The starting design is an 80-residue minibinder that rests two helices against its target, a gene transfer agent family protein from Pseudomonadota (possibly a single domain of it).

Target sequence: MEARHPSRVAIRREVQMASDATTFRTFFGDRERVLKLNPNLAMELERATGTGISTLSKRVFGAQFYYRDLTETIRLGLIGGGETPERAAELIRTYVTDRPLSEVVPLAAGVLSALMLGSKPDEATPDDA

Starting binder sequence: QVLEEELEELERKSMRIMKEVMKEFQLLFDEMDDADDDDDDEEKREEIEELADEAQDANAELMKLQREIQKLRLKIAKAQ

Co-folded model of the target and the binder:
Amino acid sequence: MEARHPSRVAIRREVQMASDATTFRTFFGDRERVLKLNPNLAMELERATGTGISTLSKRVFGAQFYYRDLTETIRLGLIGGGETPERAAELIRTYVTDRPLSEVVPLAAGVLSALMLGSKPDEATPDDA
Amino acid sequence: QVLEEELEELERKSMRIMKEVMKEFQLLFDEMDDADDDDDDEEKREEIEELADEAQDANAELMKLQREIQKLRLKIAKAQ
Repeated sequence: MEARHPSRVAIRREVQMASDATTFRTFFGDRERVLKLNPNLAMELERATGTGISTLSKRVFGAQFYYRDLTETIRLGLIGGGETPERAAELIRTYVTDRPLSEVVPLAAGVLSALMLGSKPDEATPDDA
Repeated sequence: QVLEEELEELERKSMRIMKEVMKEFQLLFDEMDDADDDDDDEEKREEIEELADEAQDANAELMKLQREIQKLRLKIAKAQ
């Protein structure tokens, strides 16, 4: 029998993060970053990949992706999270371009799953780097 | 040498978990495709939401592990 009171953290997240329903928070590159595809960026992603978000997600999650599916998802997510287009492109060149795709796919999957399914409350410990 | 052995172990774990995460997402999509062909089954919707939560949690754990690996690689590089 569980109490009807959500945790203090969960309550704060729900009230403060209503607009963050599709936000993907993760450590990327050298610090914690926010990635988000707002509607305009999602449509731009559709144009860049030539397919709808649902089909793009199936390609990424089913390991049938094109390389551009991954990099554009992450790049546009960085822009939606507050990076300038120029900075987002630099971040892709610095932290994605030469990395094994096993490191890149989870980033793209995180962005797309947050968009498709909604974000989960985040209780992760901050980076101590 | 101990750090390099730890790195190899974490890298093997990362590969295993990556495969599990992608399988979980693939299962989720298969279930969503089946639901689109069916009616508005409430039990099916709840199952899909649970699969989604599990897949997203697994992906988050994988990304935490990959971050640990990057920190360890940097530590090893500094020791050289």

All structures and binding outcomes here are computed estimates, and none has been tested by experiment.

On the binder's first helix, Met18, Met22, Phe25, Leu28 and Phe29 cover a largely nonpolar stretch of the target that includes Phe61, Val105, Pro106 and Leu117. The second helix runs from Ala52 and Gln56, beside target Leu117, past Pro106 to Arg73, which pairs with target Glu103. Binder Asp33 forms a salt bridge with target Lys58, and Asp53 and Asp57 do so with target Lys120. Each step alters the parent sequence, meaning the best design so far, and is compared with it.

Step 1. Would Phe25→Leu with Gln56→Met make a stronger or a weaker candidate for binding?

Result: Far weaker, by prediction. In the parent sequence, Phe25 lies against target Phe61 and Ser113, while Gln56 touches Ser113 and Leu117 and hydrogen-bonds to the Gly118 backbone. Leucine lacks the ring and methionine the amide, so either loss could matter. The variant has no reliable placement from which to read new contacts.

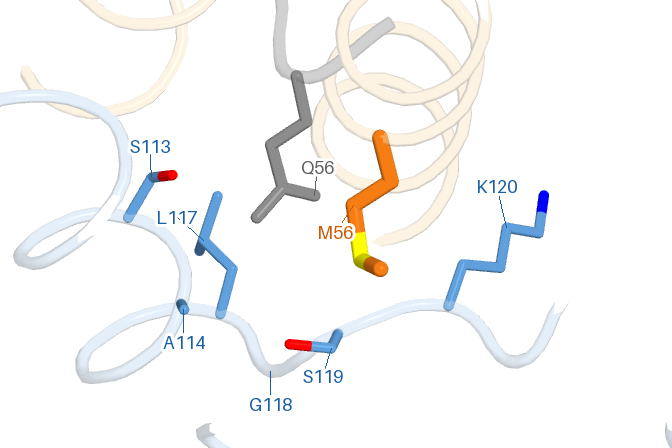
Gln56→Met near target Ser113, Leu117 and Gly118, with the old side chain gray, the new one orange and target residues blue. These views use one predicted model apiece and draw its polar contacts as dashes; the description keeps to bonds found in a majority of the models.

Step 2. With Met18→Asn and Ala52→Trp, would the binder hold the target more firmly?

Result: No, it is expected to hold less firmly. On the first helix, Met18 covers target Val105 and Pro106; on the second, Ala52 meets Leu117. Asparagine may cover a nonpolar surface poorly, and tryptophan may be too bulky, but the variant's position is too uncertain to tell.

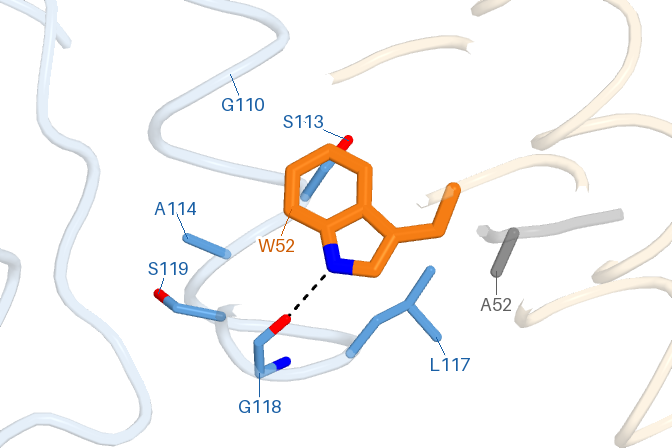
Ala52→Trp beside target Ser113, Ala114 and Leu117.

Step 3. Is the Gln56→Arg variant predicted to be the better binder?

Result: No, it is predicted worse. Arginine still touches target Leu117 and reaches Lys120, but gives up the Ser113 contact and the Gly118 backbone bond. Glutamine's shorter, neutral amide probably fits better, and a positive charge beside Lys120 may add a penalty.

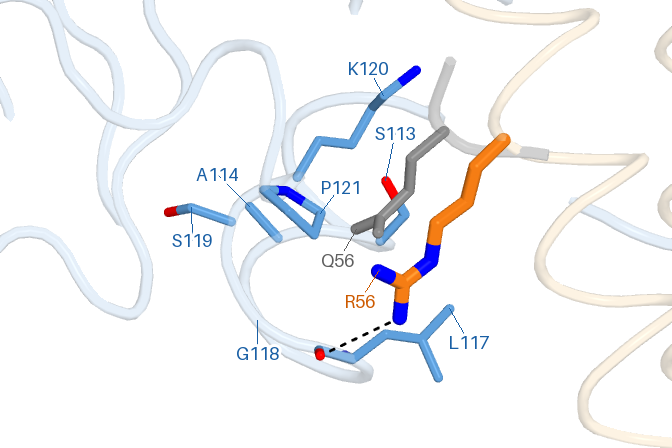
Gln56→Arg among target Leu117, Gly118 and Lys120.

Step 4. What is the verdict on Arg73→Lys?

Result: Neutral, as modelled. Arg73 bridges to target Glu103 but also sits near the like-charged Arg99. Lysine makes no lasting contact, so attraction and repulsion may disappear together at little net cost. The starting design remains the parent sequence.

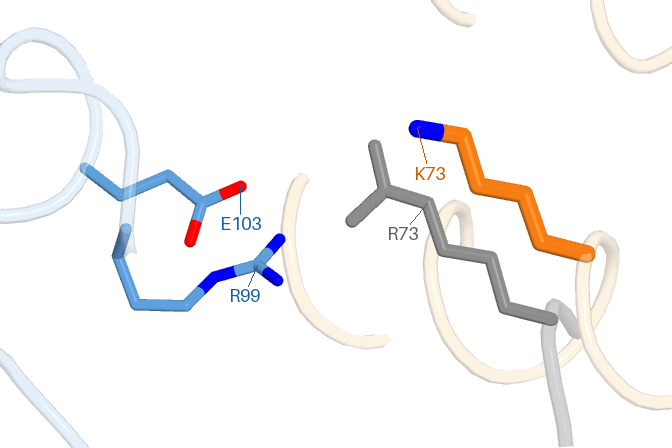
Arg73→Lys near target Arg99 and Glu103.

Step 5. Does Met22→Tyr with Arg67→Met outperform the parent sequence at binding?

Result: No, it is predicted to underperform. Tyr22 keeps methionine's contact with target Val105 but loses Phe61, while Met18 picks up Ser102. On the second helix, Met67 lies against target Phe27 as arginine did, now without a charge. Either change could be responsible.

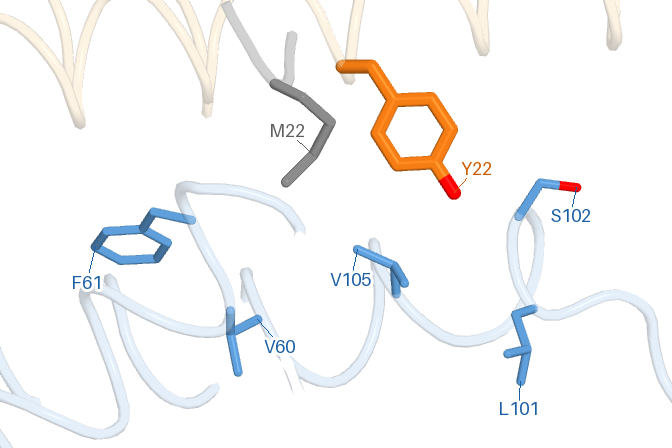
Met22→Tyr beside target Phe61 and Val105.

Step 6. Would Gln26→Leu with Met63→Phe be a stronger or a weaker candidate?

Result: Weaker, the prediction suggests. On the first helix, Gln26 only grazes target Phe61, whereas leucine settles against Phe61 and Gly62. On the second, Met63 spans target Phe24, Thr26, Pro106 and Leu107, but phenylalanine retains only Phe24. The rigid ring may fit poorly, and fresh contacts elsewhere, including binder Phe25 with target Leu117, do not rescue the pair.

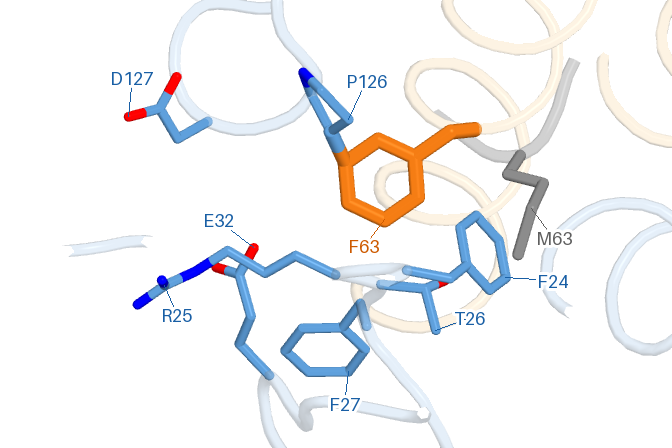
Met63→Phe near target Phe24, Thr26 and Phe27.

Step 7. Would Gln56→Lys with Leu62→Met give a firmer hold?

Result: No, a looser one is predicted, with no dependable bound arrangement. Lysine replaces the amide that bonds to target Gly118 and may share arginine's drawback near Lys120. Methionine replaces a second-helix leucine that rests on target Pro106, and its own effect cannot be separated.

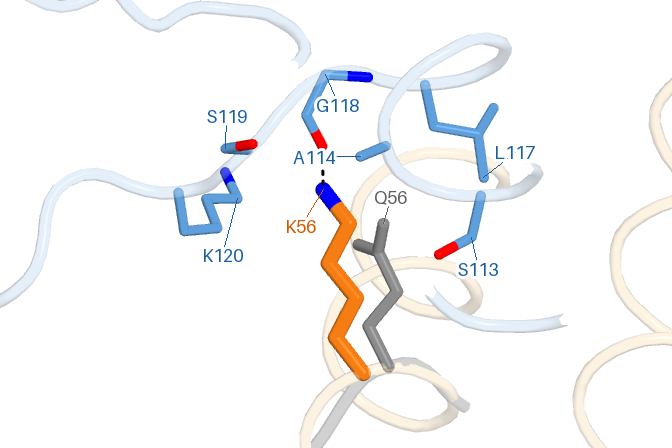
Gln56→Lys near target Leu117, Gly118 and Lys120.

Step 8. Is Asp53→Asn with Gln56→Met predicted to bind better?

Result: No, it is predicted worse. Asparagine lacks the charge for the salt bridge to target Lys120, and methionine cannot reproduce glutamine's bond to Gly118. Since the variant cannot be placed with confidence, these are only possible causes.

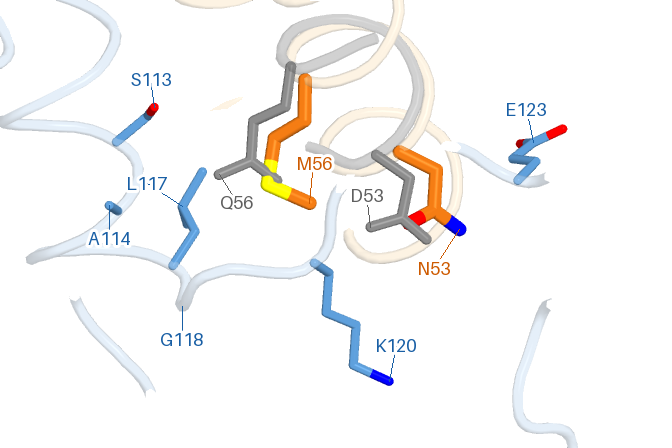
Asp53→Asn and Gln56→Met near target Leu117, Gly118 and Lys120.

Step 9. What is the verdict on Ala52→Leu with Asp53→Glu?

Result: Detrimental, by prediction. Both changes lengthen a side chain while keeping its character, nonpolar beside target Leu117 and acidic beside Lys120. Crowding is conceivable, but no trustworthy bound structure emerges to show it.

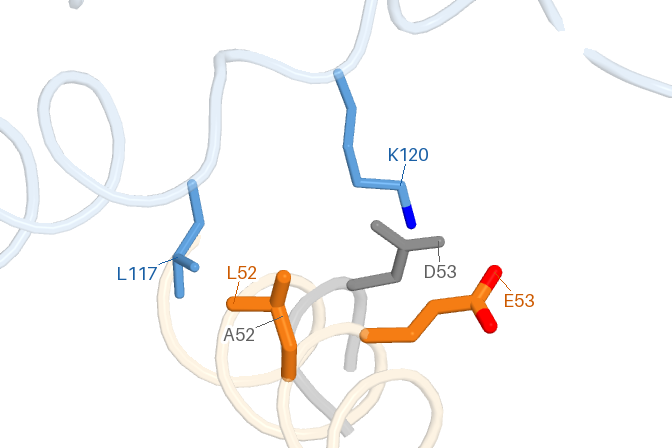
Ala52→Leu and Asp53→Glu beside target Leu117 and Lys120.

Step 10. Does Ala52→Lys with Arg73→Tyr outperform the parent sequence?

Result: No, its computed binding is poorer, and its placement is unresolved. A long, charged chain replaces the methyl group against target Leu117, and tyrosine cannot form the salt bridge to Glu103. Losing that bridge costs little in step 4, which casts some suspicion on Lys52, although the tyrosine ring could also interfere.

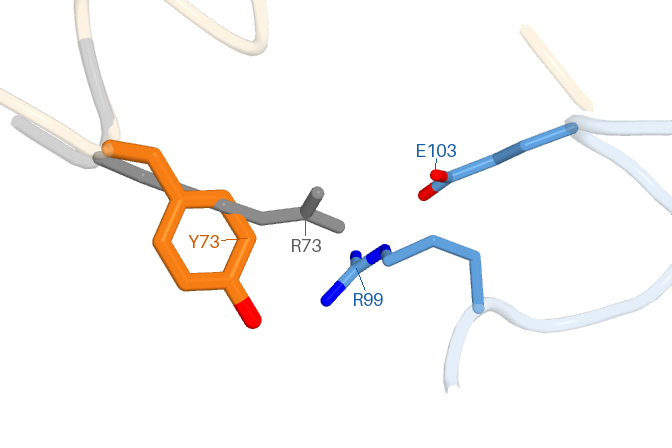
Arg73→Tyr near target Arg99 and Glu103, with the variant overlaid on the parent sequence's pose.

Step 11. Would Met22→Tyr with Met63→Ile be a stronger or a weaker candidate?

Result: Stronger, by prediction, and both changes enter the parent sequence. Tyr22 now keeps target Phe61 and Val105 and adds Ala63. Binder Ile63 touches only Pro106, giving up methionine's wider reach. The same tyrosine appears in the unsuccessful pair of step 5, so its value may depend on its partner, or isoleucine may supply the gain.

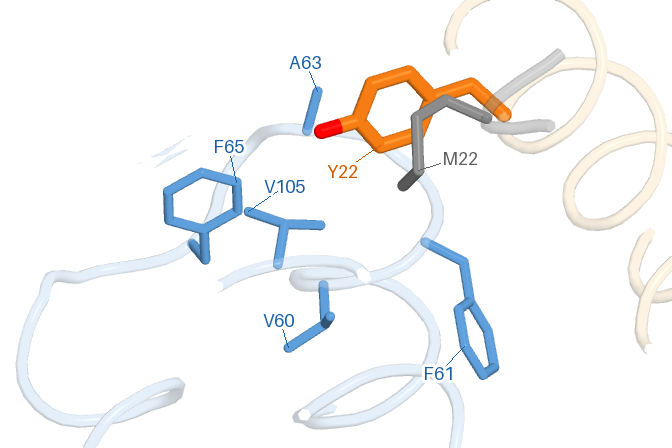
Met22→Tyr among target Phe61, Ala63 and Val105.

Step 12. With Gln56→His and Asp57→Lys, would the binder hold on more firmly?

Result: No, far less firmly in the prediction. Histidine hydrogen-bonds to target Ser113 and touches Leu117, but loses the Gly118 backbone bond. Lys57 finds no stable partner where aspartate paired with target Lys120. Binder Ala52 also leaves Leu117, and Asn59 stops packing against Pro106, suggesting that the disturbance spreads along the helix.

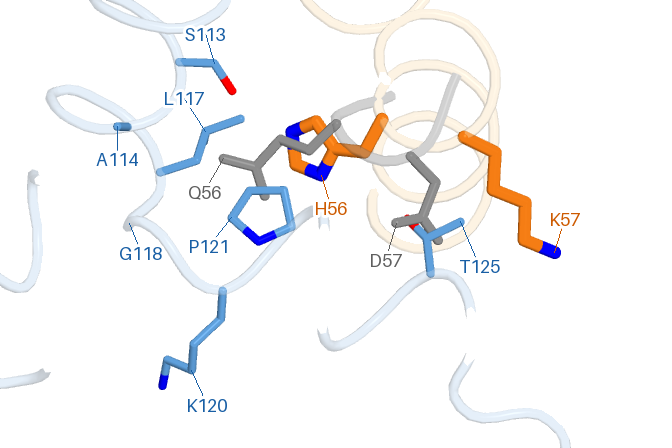
Gln56→His and Asp57→Lys near target Ser113, Gly118 and Lys120.

Step 13. Is Tyr22→Arg with Asn59→Leu predicted to be the better binder?

Result: Yes, predicted better, and both changes are kept. Arg22 leaves target Phe61 and Val105 to lie along Gly62 and Ala63. On the second helix, Leu59 trades asparagine's packing and backbone bond at target Pro106 for contact with Ala109, a plausible nonpolar match. Binder Gln56 also gains contact with Leu117 and Lys120, and Arg67 bridges to target Glu32. Neither change can claim the gain alone.

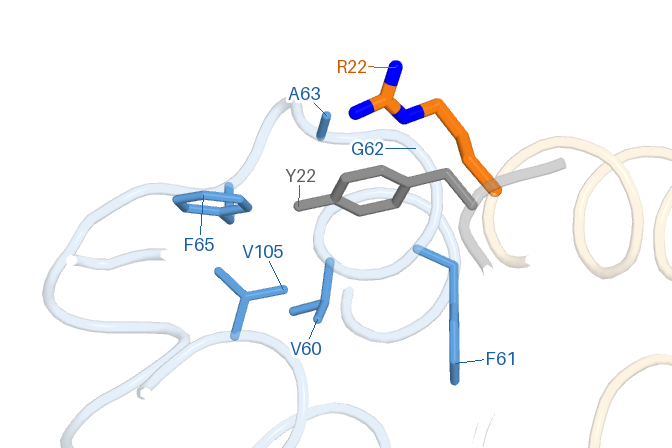
Tyr22→Arg beside target Phe61, Gly62 and Ala63.

Step 14. What is the verdict on Ala52→Met with Leu59→Asn?

Result: Detrimental, as computed. Methionine presses on target Leu117, which alanine now hardly reaches, and asparagine leaves Ala109 to restore its Pro106 contacts. Meanwhile binder Met18, Arg22 and Leu28 lose touch with target Pro106, Gly62 and Leu117, respectively. Leucine may suit position 59 better, or the larger residue at 52 may displace the first helix.

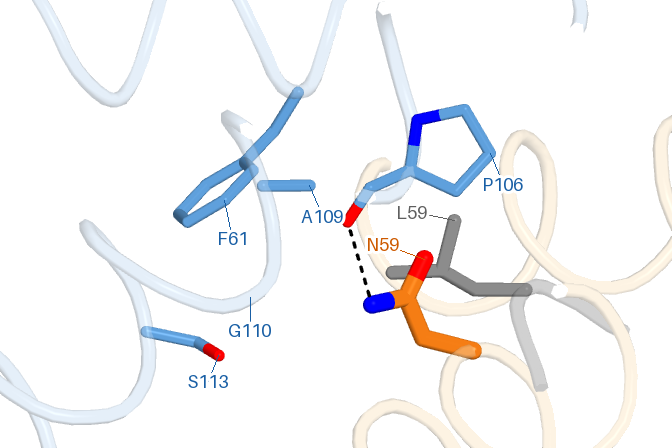
Leu59→Asn near target Pro106 and Ala109.

Step 15. Does Gln66→Met with Arg73→Ile outperform the parent sequence?

Result: No, it is predicted to fall far short. On the second helix, Met66 lies against target Glu103 and Pro106 but cannot keep glutamine's hydrogen bond to the Ser102 backbone. Ile73 only brushes Arg99 and Glu103, without a salt bridge. Together, the changes may leave this polar patch short of partners.

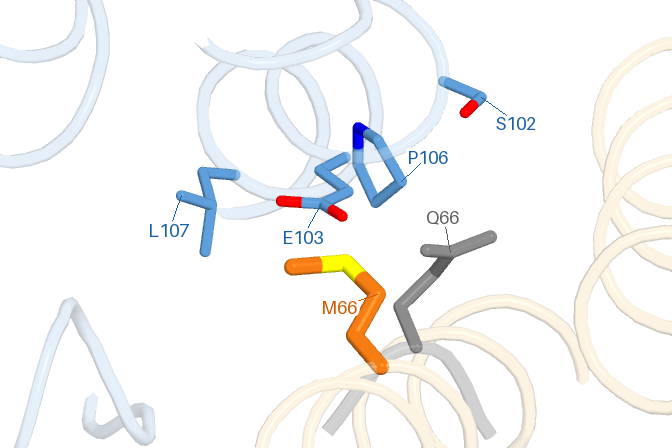
Gln66→Met beside target Ser102, Glu103 and Pro106.

Step 16. Would Phe25→Tyr make a stronger or a weaker candidate?

Result: Stronger, by prediction, and tyrosine joins the parent sequence. The ring stays on target Phe61 and now also meets Ser113, to which the hydroxyl hydrogen-bonds. Other contacts adjust: binder Val21 gains Phe61, while Gln56 loses a bond to Ser113. This lone change earns the credit, probably by adding a polar partner while preserving aromatic packing.

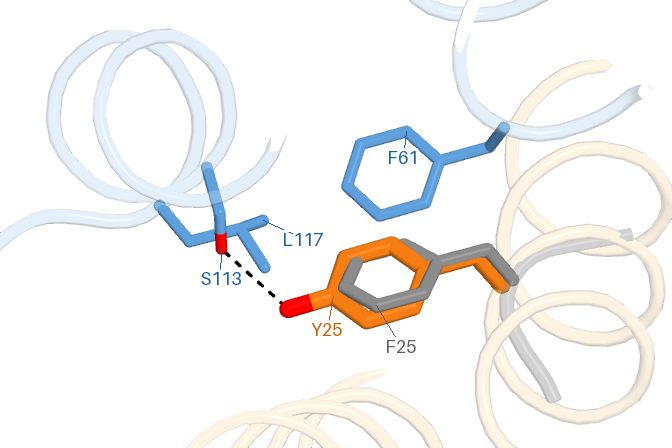
Phe25→Tyr among target Phe61, Ser113 and Leu117.

Step 17. Would Met18→Glu with Tyr25→Arg give a firmer hold?

Result: No, a much looser one is expected, and no convincing bound arrangement is found. Charged residues replace both the methionine on target Val105 and the tyrosine on Phe61 and Ser113. Burying charges against this largely nonpolar surface is likely to be costly.

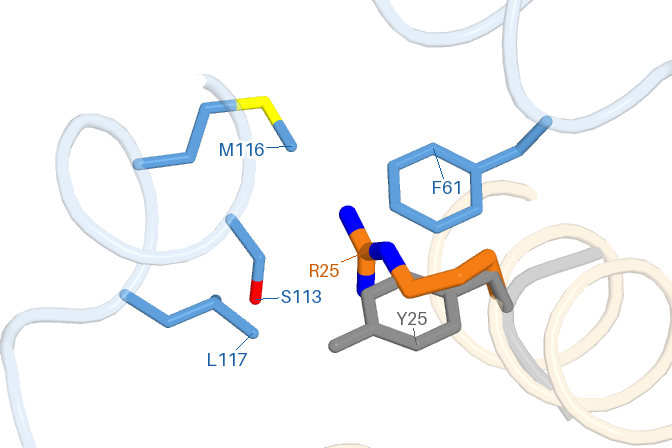
Tyr25→Arg near target Phe61, Ser113 and Leu117, with the variant overlaid on the parent sequence's pose.

Step 18. Is Asp53→Ile with Lys64→Arg predicted to bind better?

Result: Yes, predicted better, and both changes are kept. The binder shifts, and Ile53 exchanges aspartate's bridge to target Lys120 for packing against Val9, Arg8 and Arg12, presumably along the arginines' hydrocarbon stems. Binder Glu42 and Glu49 engage target Arg13 and Met32 reaches Leu117, while Gln70 and Lys71 leave Phe27. Neither residue at second-helix position 64 holds a target contact, so isoleucine is the likelier cause, though it is not tested alone.

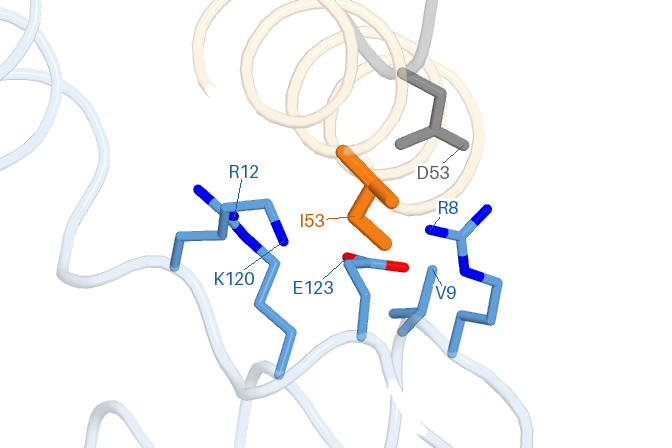
Asp53→Ile near target Arg8, Val9, Arg12 and Lys120.

The design from step 18 is the best overall, with a confidently modelled interface and far better predicted binding than the start. It carries Met22→Arg, Phe25→Tyr, Asp53→Ile, Asn59→Leu, Met63→Ile and Lys64→Arg.

Final binder sequence: QVLEEELEELERKSMRIMKEVRKEYQLLFDEMDDADDDDDDEEKREEIEELAIEAQDALAELIRLQREIQKLRLKIAKAQ

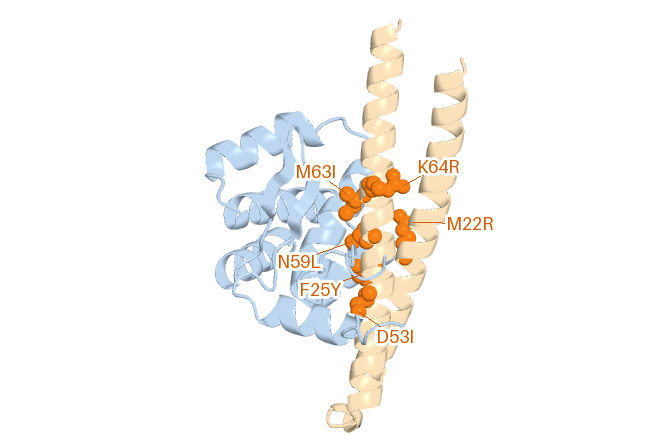
The whole final complex, with the target pale blue, the binder pale orange and side chains that differ from the start as orange spheres.

For this target, the predictions favor a nonpolar center with specific polar partners around it. The clearest single-change evidence supports binder Tyr25, whose ring meets target Phe61 and whose hydroxyl meets Ser113, and Gln56, whose neutral amide bonds to the Gly118 backbone.

The best design also places Phe29 on target Phe61, Leu28 and Met32 on Leu117, and aliphatic residues at 59, 62 and 63 around Pro106. Paired changes support Leu59 and Ile63, along with Ile53 against the target helix bearing Val9 and Arg22 beside the Ala63 loop. Acidic binder residues meet the basic rim: Asp33 with Lys58, Asp57 with Arg8 and Lys120, and Glu42 and Glu49 with Arg13. Position 73 accepts arginine or lysine.

The predictions disfavor replacing Gln56. With less certainty, because the changes come in pairs, they also argue against enlarging Ala52, putting polar or charged residues at 18, removing the ring at 25, reversing the charge at 57, placing phenylalanine at 63, or making 66 and 73 nonpolar together.